# Side-chain swaps in a minibinder against cysteine dioxygenase

The target is a cysteine dioxygenase from Bacteroidota.

Target sequence: MKSLKQTVEEIKAIVKQEGNHNVRTLASLFTAYPGTDWKQHINYENGVPVTTVLHQDKHLKMLLICWEGGQKSKKHGHPEGGGLIRVLSGTLLETRFAPDDENRMTGIYDYTARSGPAYIHDSEAFHIVENATDEPAVSLHLYSYGLTVSKYQLETSLEQLEQKLRSAA

Starting binder sequence: QEERVTMDEPYREVKRLLRRLRREAKRAARRSGSSSSSESLVKLFALTEETIAAAYEELMDLIYGHFF

Modelled complex:
């Protein structure tokens, strides 16, 4: 049975070969992961959902998120290459909002392990993800940073990183 | 915000930043003599896969935040 690590390596190989990536093109490999080895990364806390970084490189970030009942994300967007989200256990509620009007709800969806992955991109929606049940849930997330990044965001964030590194010293 | 750079640039900038901080730490060590805090800073800013990856992860979190 294919492991998380093997799935990540296959996804990385596709990204390396094509030189471009949009996370949507990785959906088949992301969905095909059949394993249970995500369970070794389970971690729950009161308050906010617990995020575990399973992989990150120059192009991709893969997260496992553990949701106690009632926990929810903030309303948020995603990197240029978009995001894929699949539920591994339990049920999650996704509420989508128009990217140009934070008060305009555009959809509400329930996801379980049988639902397959959801794709999201800032051109279509921002969203809130919530465990609206009283049972735990676990989701797997894959983000692509895309081809480009704002020079202003990079410069601003590099200044913040420098300050953090100097303070830690 | 209109101006964009390729996704190779964040990685290059992290290495450039660490290289600069390492040079500054080495220069400070020479001016003050061999202090243990200056030697620790030189090691902290070493250009290894581990230090680069950690700094890169932090940079990407600053650019994009957490996704919830």
């Amino acid at each position: 049975m294919k492991s998380l690590k093997q799935t990540v390596e296959e996804i990385k190989a596709i990204v390396k070969q094509e030189g471009n990536h949009n996370v949507r093109t990785l959906a088949s490999l992301f969905t095909a992961y059949p394993g249970t080895d995500w369970k070794q990364h389970i971690n729950y806390e009161n308050g906010v959902p617990v995020t575990t970084v399973l992989h990150q490189d120059k192009h991709l970030k893969m997260l496992l998120i553990c949701w106690e009942g009632g926990q929810k994300s903030k309303k948020h967007g995603h990197p240029e290459g978009g995001g894929l989200i699949r539920v591994l256990s339990g049920t999650l509620l996704e509420t989508r909002f128009a990217p140009d009007d934070e008060n305009r709800m555009t959809g509400i969806y329930d996801y379980t392990a049988r639902s397959g992955p959801a794709y999201i991109h800032d051109s279509e929606a921002f969203h809130i993800v919530e465990n609206a049940t009283d049972e735990p849930a676990v989701s797997l997330h894959l983000y692509s940073y895309g081809l480009t990044v704002s020079k202003y965001q990079l410069e601003t964030s590099l200044e913040q990183l420098e300050q953090k590194l100097r303070s830690a010293a | 915000q209109e101006e964009r750079v390729t996704m190779d640039e964040p990685y290059r900038e992290v290495k450039r930043l660490l290289r600069r901080l390492r040079r500054e730490a080495k220069r400070a060590a020479r001016r003050s003599g061999s202090s243990s805090s200056s030697e620790s800073l030189v090691k902290l800013f070493a250009l290894t896969e581990e230090t680069i990856a950690a700094a890169y992860e932090e940079l990407m979190d600053l650019i994009y935040g957490h996704f919830f």

All structures and changes in binding described here are computed predictions, and none is confirmed by measurement.

## 1. Y11D, L59F and I63T

Predicted binding of the binder to the target, given Y11D, L59F and I63T, drops. Binder position 11 gives up most of its contact with target K58. In the binder's third helix, F59 adds target L161 to its neighbours, while T63 hydrogen-bonds to target S157 but leaves V149 and L154. Lost nonpolar contact may outweigh the additions, though no swap is tested alone. The starting design remains the current lead.

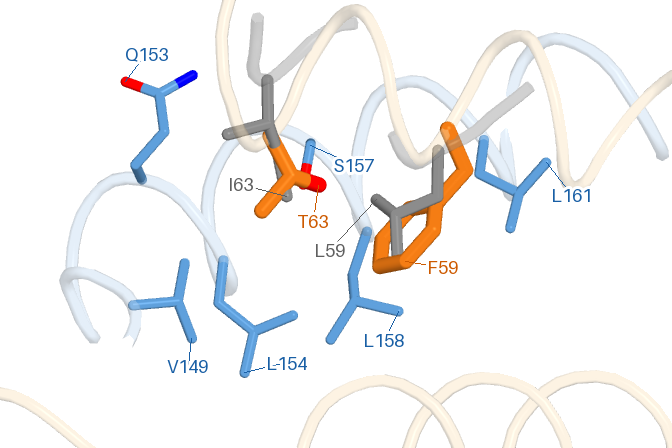
L59F and I63T beside target V149, L154, S157 and L161, with old side chains in gray, new ones in orange and target residues in blue. These views use one predicted model apiece and draw its polar contacts as dashes; the discussion ignores those that don't recur across predictions.

## 2. R4N, L62M and I63L

Introduced into the binder, R4N, L62M and I63L give a predicted affinity that is compromised. On the binder's short strand, N4 lacks the hydrogen bonds that arginine makes to target T148. M62 shifts from target S157 toward K164, and L63 loses target V149 and the backbone hydrogen bond to S157. Any of these could contribute, and the swaps are dropped.

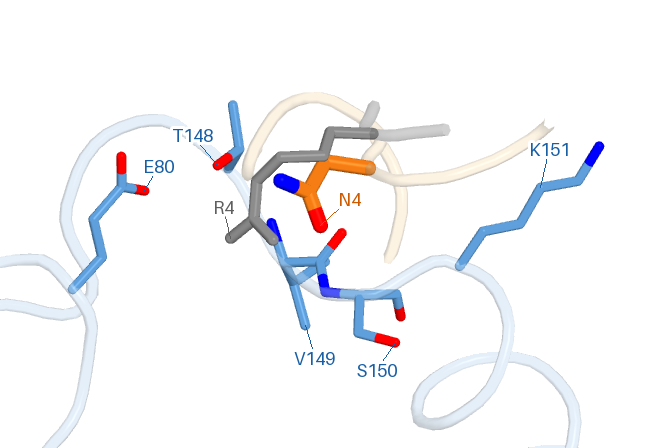
R4N with target T148, V149 and S150.

## 3. V5F, R20Q and I63T

The variant with V5F, R20Q and I63T will presumably show binding on par with the current lead. Binder F5 preserves the backbone pairing with target V149 and reaches L154. Q20 gives up a salt bridge to target E162 but also removes a positive charge near R166, effects that may cancel. T63 again hydrogen-bonds to target S157, so threonine here does not always bring a loss. Nothing is carried forward.

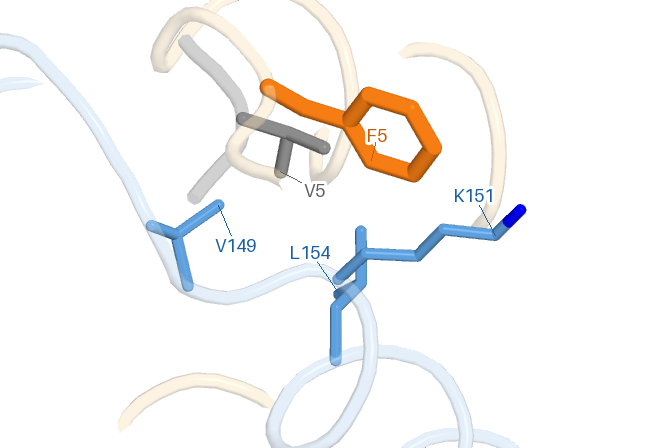
V5F with target V149, K151 and L154.

## 4. R20T and A55F

Binding to the target is modelled for the variant with R20T and A55F, and the result is parity with the current lead. Binder T20 loses both the attraction to target E162 and the likely repulsion from R166. The larger F55 reaches target L165, while binder E58 loses its packing against target L161 and K164. The exchange appears even, and neither swap is kept.

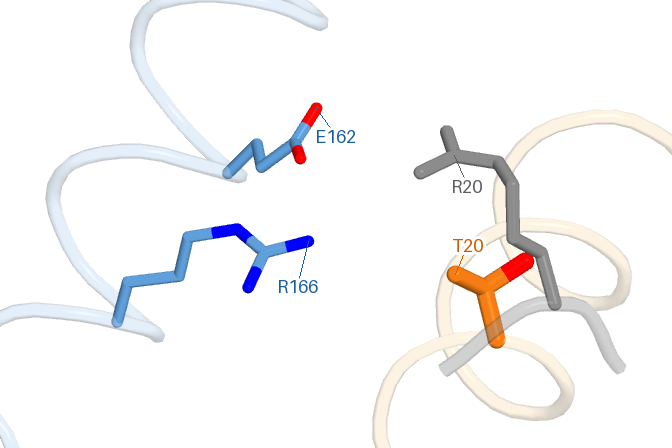
R20T with target E162 and R166.

## 5. R4K and E13D

With R4K and E13D, predicted binding stays level. Binder K4 still lies along target T148 and V149 without arginine's hydrogen bonds, which suggests that those bonds are dispensable. In the binder's first helix, the shorter D13 still meets target L158. The current lead is unchanged.

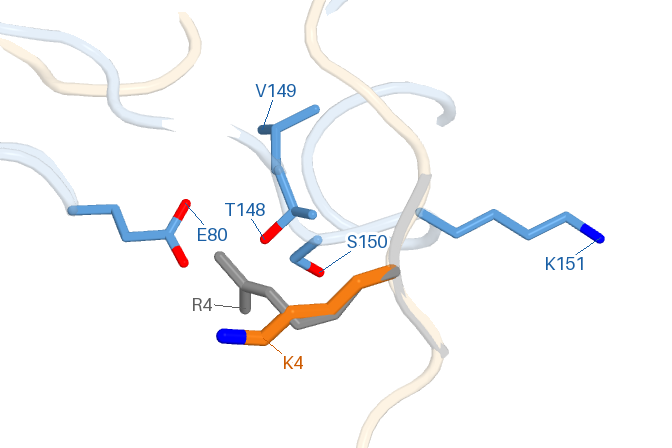
R4K with target T148, V149 and S150.

## 6. L21I and Y64W

L21I and Y64W together give a computed affinity that is conserved. Binder I21 touches target L165 and R166 just as leucine does. W64 keeps the tyrosine's contacts with target P79 and Y145 and extends to V149. The larger ring fits but brings no evident benefit, and the pair is set aside.

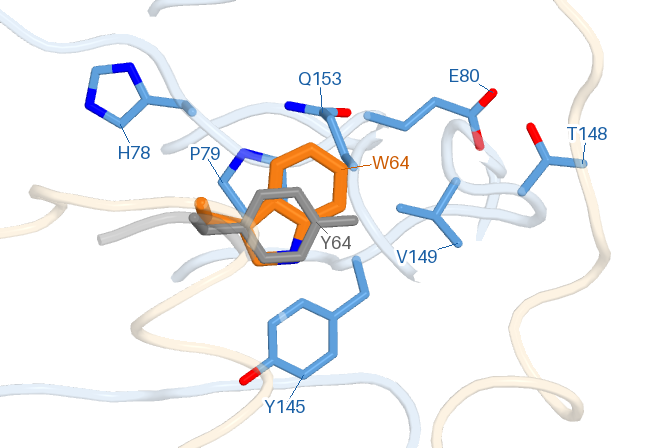
Y64W with target P79, Y145 and V149.

## 7. L21I and L59M

The variant with L21I and L59M is expected to bind about as well as the current lead. Binder I21 again preserves its contacts. M59 retains target L154, S157 and L158 and adds L161, so a flexible nonpolar chain seems to suit this face of the target helix as leucine does. Neither swap is adopted.

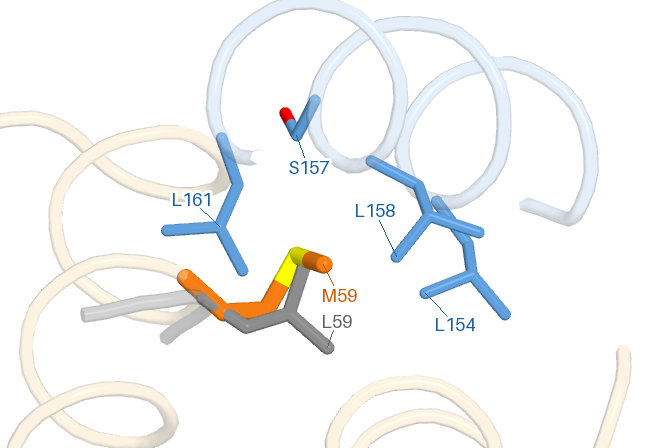
L59M with target L154, S157, L158 and L161.

## 8. R4K, L41D and F68L

For R4K, L41D and F68L, the modelled result is parity with the current lead. Binder K4 behaves as in step 5. D41, in the second helix, largely withdraws from target A169, which binder F45 now touches. At the binder's C terminus, L68 keeps target I65 and S73 but loses T51, suggesting that an aromatic ring is unnecessary there. The current lead stands.

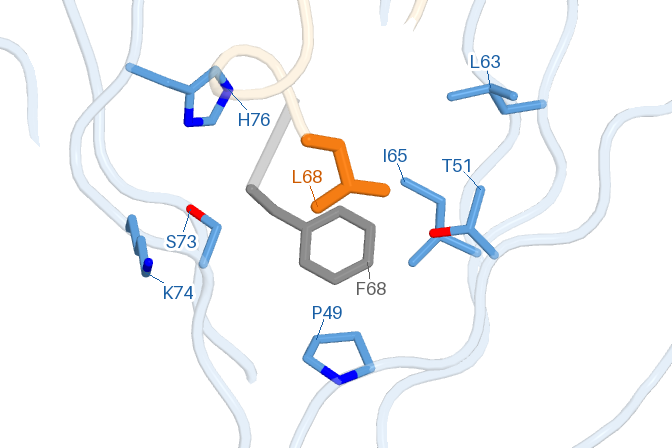
F68L with target T51, I65 and S73.

## 9. Q1N, R4N and M7T

Given Q1N, R4N and M7T, computed binding stays level. Binder N1 lets go of target Y152, and N4 again lacks the hydrogen bonds to target T148, making R4N a less likely sole cause of the loss in step 2. T7 gives up target V149 but keeps the backbone bond to L147 and adds a hydrogen bond to the G146 backbone, which may compensate. The swaps are not retained.

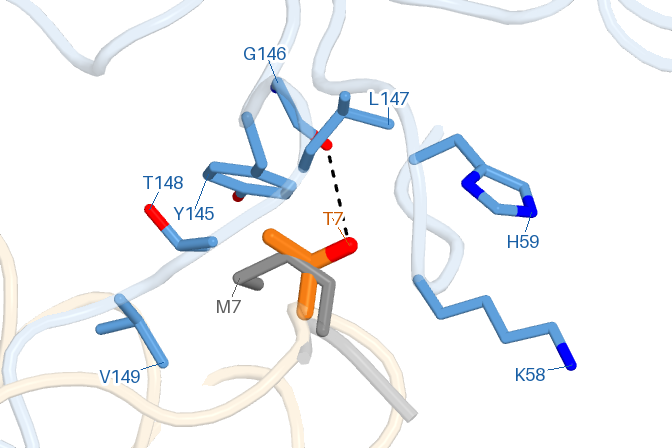
M7T with target Y145, G146, L147, T148 and V149.

## 10. Q1N, R20I and I63E

Introducing Q1N, R20I and I63E gives a predicted affinity that is severely compromised. The variant has no reliably modelled placement on the target, so its contacts cannot be read. Q1N and other uncharged residues at binder position 20 are tolerated in earlier steps. Suspicion therefore falls on I63E, which would put a charge against nonpolar target V149 and L154, although this remains an inference. The variant is discarded.

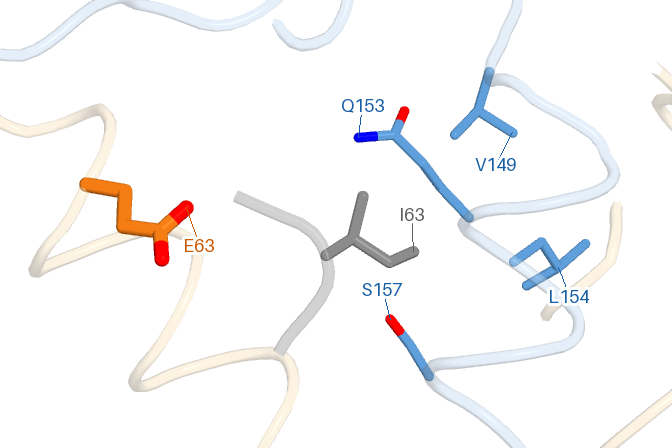
I63E with target V149, Q153, L154 and S157, the variant being overlaid on the earlier design's pose.

## 11. L17F, A55S and L59F

The variant with L17F, A55S and L59F will presumably bind far more weakly than the current lead. Binder F17 trades target L161 for L158, and neither S55 nor F59 holds a stable contact. Binder M7 also leaves target Y145, L147 and T148, pointing to a shifted pose. Two new rings may crowd the face that meets the target helix. L59F also appears in the loss of step 1, but is never tested alone. None of the swaps is kept.

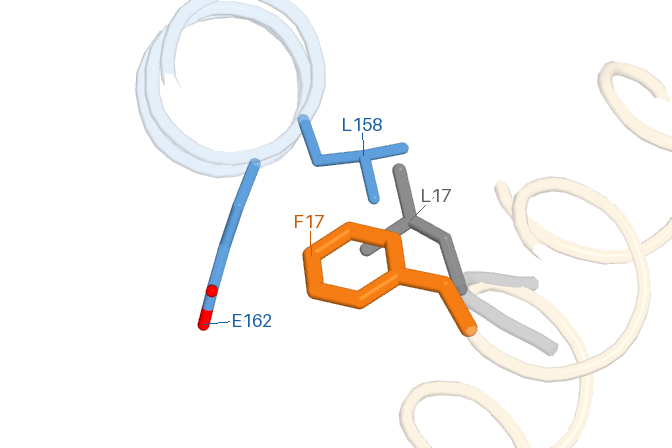
L17F with target L158 and E162, the old binder being overlaid on the new pose.

## 12. R20K and Y64Q

Binding is modelled for R20K with Y64Q, and the result is a gain over the current lead. Binder K20 has the same charged neighbours as arginine, target E162 and R166. Q64 stays against target P79 and Y145 and adds hydrogen bonds to the backbone of E80 and Y145. An amide suits such exposed backbone groups, making Y64Q the likelier contributor. Binder E57 also gains a salt bridge to target K61. This variant becomes the current lead.

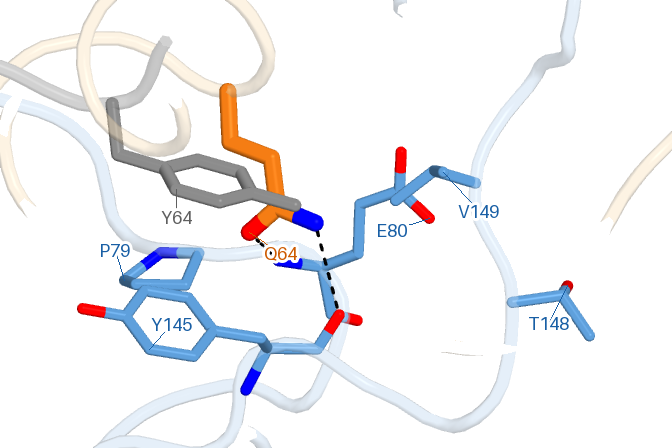
Y64Q with target P79, E80 and Y145.

## 13. P10A, L59A and F67S

With P10A, L59A and F67S, predicted binding drops sharply. Binder A10 loses target V149, and A59 no longer covers target L154, L158 or L161, making only a backbone hydrogen bond to S157. S67 leaves the target loop at G77 to P79, along with Y143, and binder Q64 loses its bond to the target Y145 backbone. Stripping this much nonpolar contact plausibly loosens the interface. The step 12 design remains the current lead.

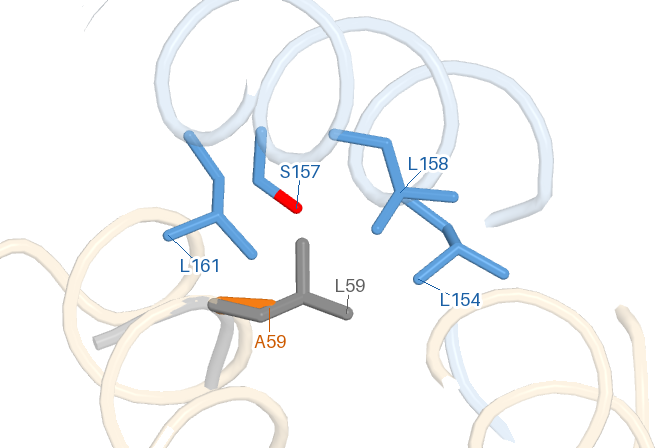
L59A with target L154, S157, L158 and L161.

## 14. E57S, F67S and F68I

Introduced into the binder, E57S, F67S and F68I give a predicted affinity that is improved. Binder S57 replaces the salt bridge to target K61 with hydrogen bonds to Q56 and K61. I68 keeps target I65 and S73, trading P49 and W67 for H76. S67 again sheds the ring's contacts and only grazes target H76, so the loss in step 13 more likely stems from P10A or L59A. The contacts do not reveal which swap drives the gain. All three are carried into the current lead.

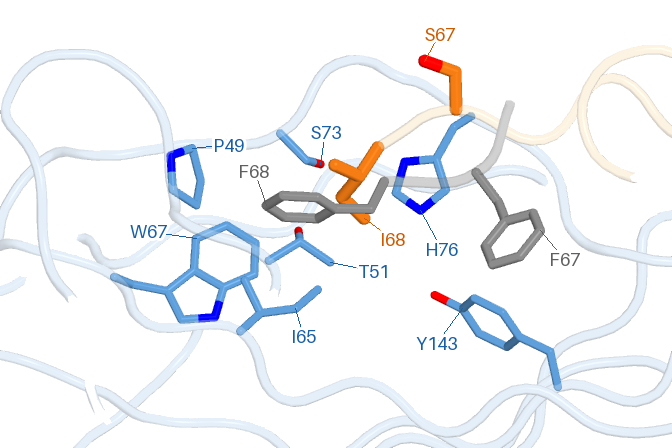
F68I and F67S with target I65, S73, H76 and Y143.

## 15. K20R and H66P

The variant with K20R and H66P will presumably show binding on par with the current lead. Binder R20 reproduces lysine's contacts. In the binder's tail, P66 loses the histidine's hydrogen bonds to target G77 and Y143 but rests against H76, P79 and Y143, which may be enough. The current lead is retained.

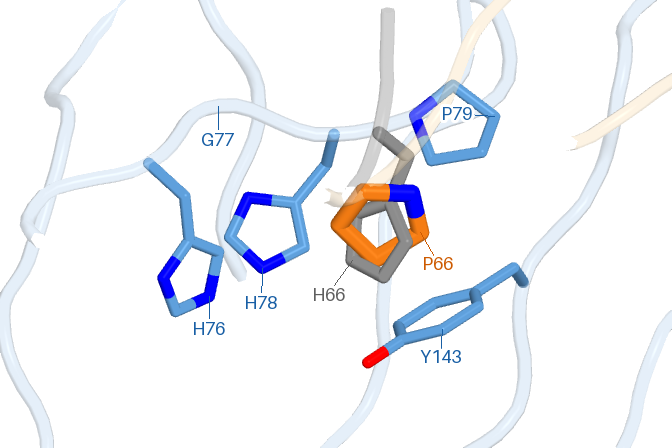
H66P with target H76, G77, P79 and Y143.

## 16. K20R and S38L

For K20R with S38L, the computed result is parity with the current lead. Binder position 38 makes no lasting target contact as serine or leucine, and R20 again pairs with target E162. Restoring arginine has no apparent cost, which supports Y64Q as the source of the gain in step 12. Neither swap is kept.

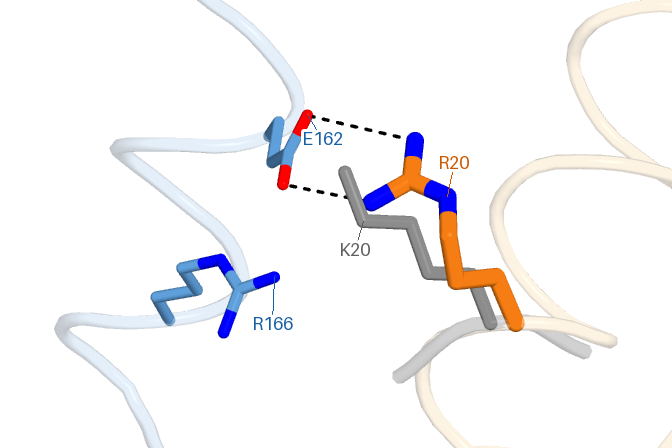
K20R with target E162 and R166.

## Final design

The best design overall comes from step 14 and carries R20K, E57S, Y64Q, F67S and F68I. Its interface is modelled with confidence, and it is predicted to bind better than the starting design.

Final binder sequence: QEERVTMDEPYREVKRLLRKLRREAKRAARRSGSSSSSESLVKLFALTEETIAAAYSELMDLIQGHSI

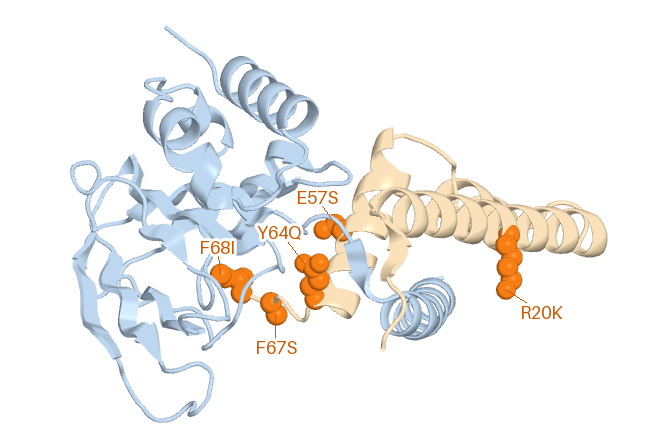
The final complex, with the target in pale blue, the binder in pale orange and side chains that differ from the start as orange spheres.

## What the target wants from a binder

The predictions favor a nonpolar surface, formed by binder P10, L17, L21, L59 and I63, over target V149 and the helix bearing L154, L158, L161 and L165. Leucine or methionine suits binder position 59, and isoleucine is the safest choice at 63. Beside this surface, binder E3 and V5 pair through their backbones with target K151 and V149, while the side chains at binder positions 4, 5 and 7 tolerate some change.

At the edges, the predictions favor glutamine at binder position 64 to meet the backbone of target E80 and Y145. They also favor the combination of serine at 57, near target Q56 and K61, with serine at 67 and isoleucine at 68, near target H76 and I65. The charge at binder position 20 appears optional.

The changes to avoid are a charge at binder position 63, alanine at 10 and 59, and phenylalanine at 59, particularly alongside another at 17. Each accompanies a predicted loss, although always in combination with other swaps.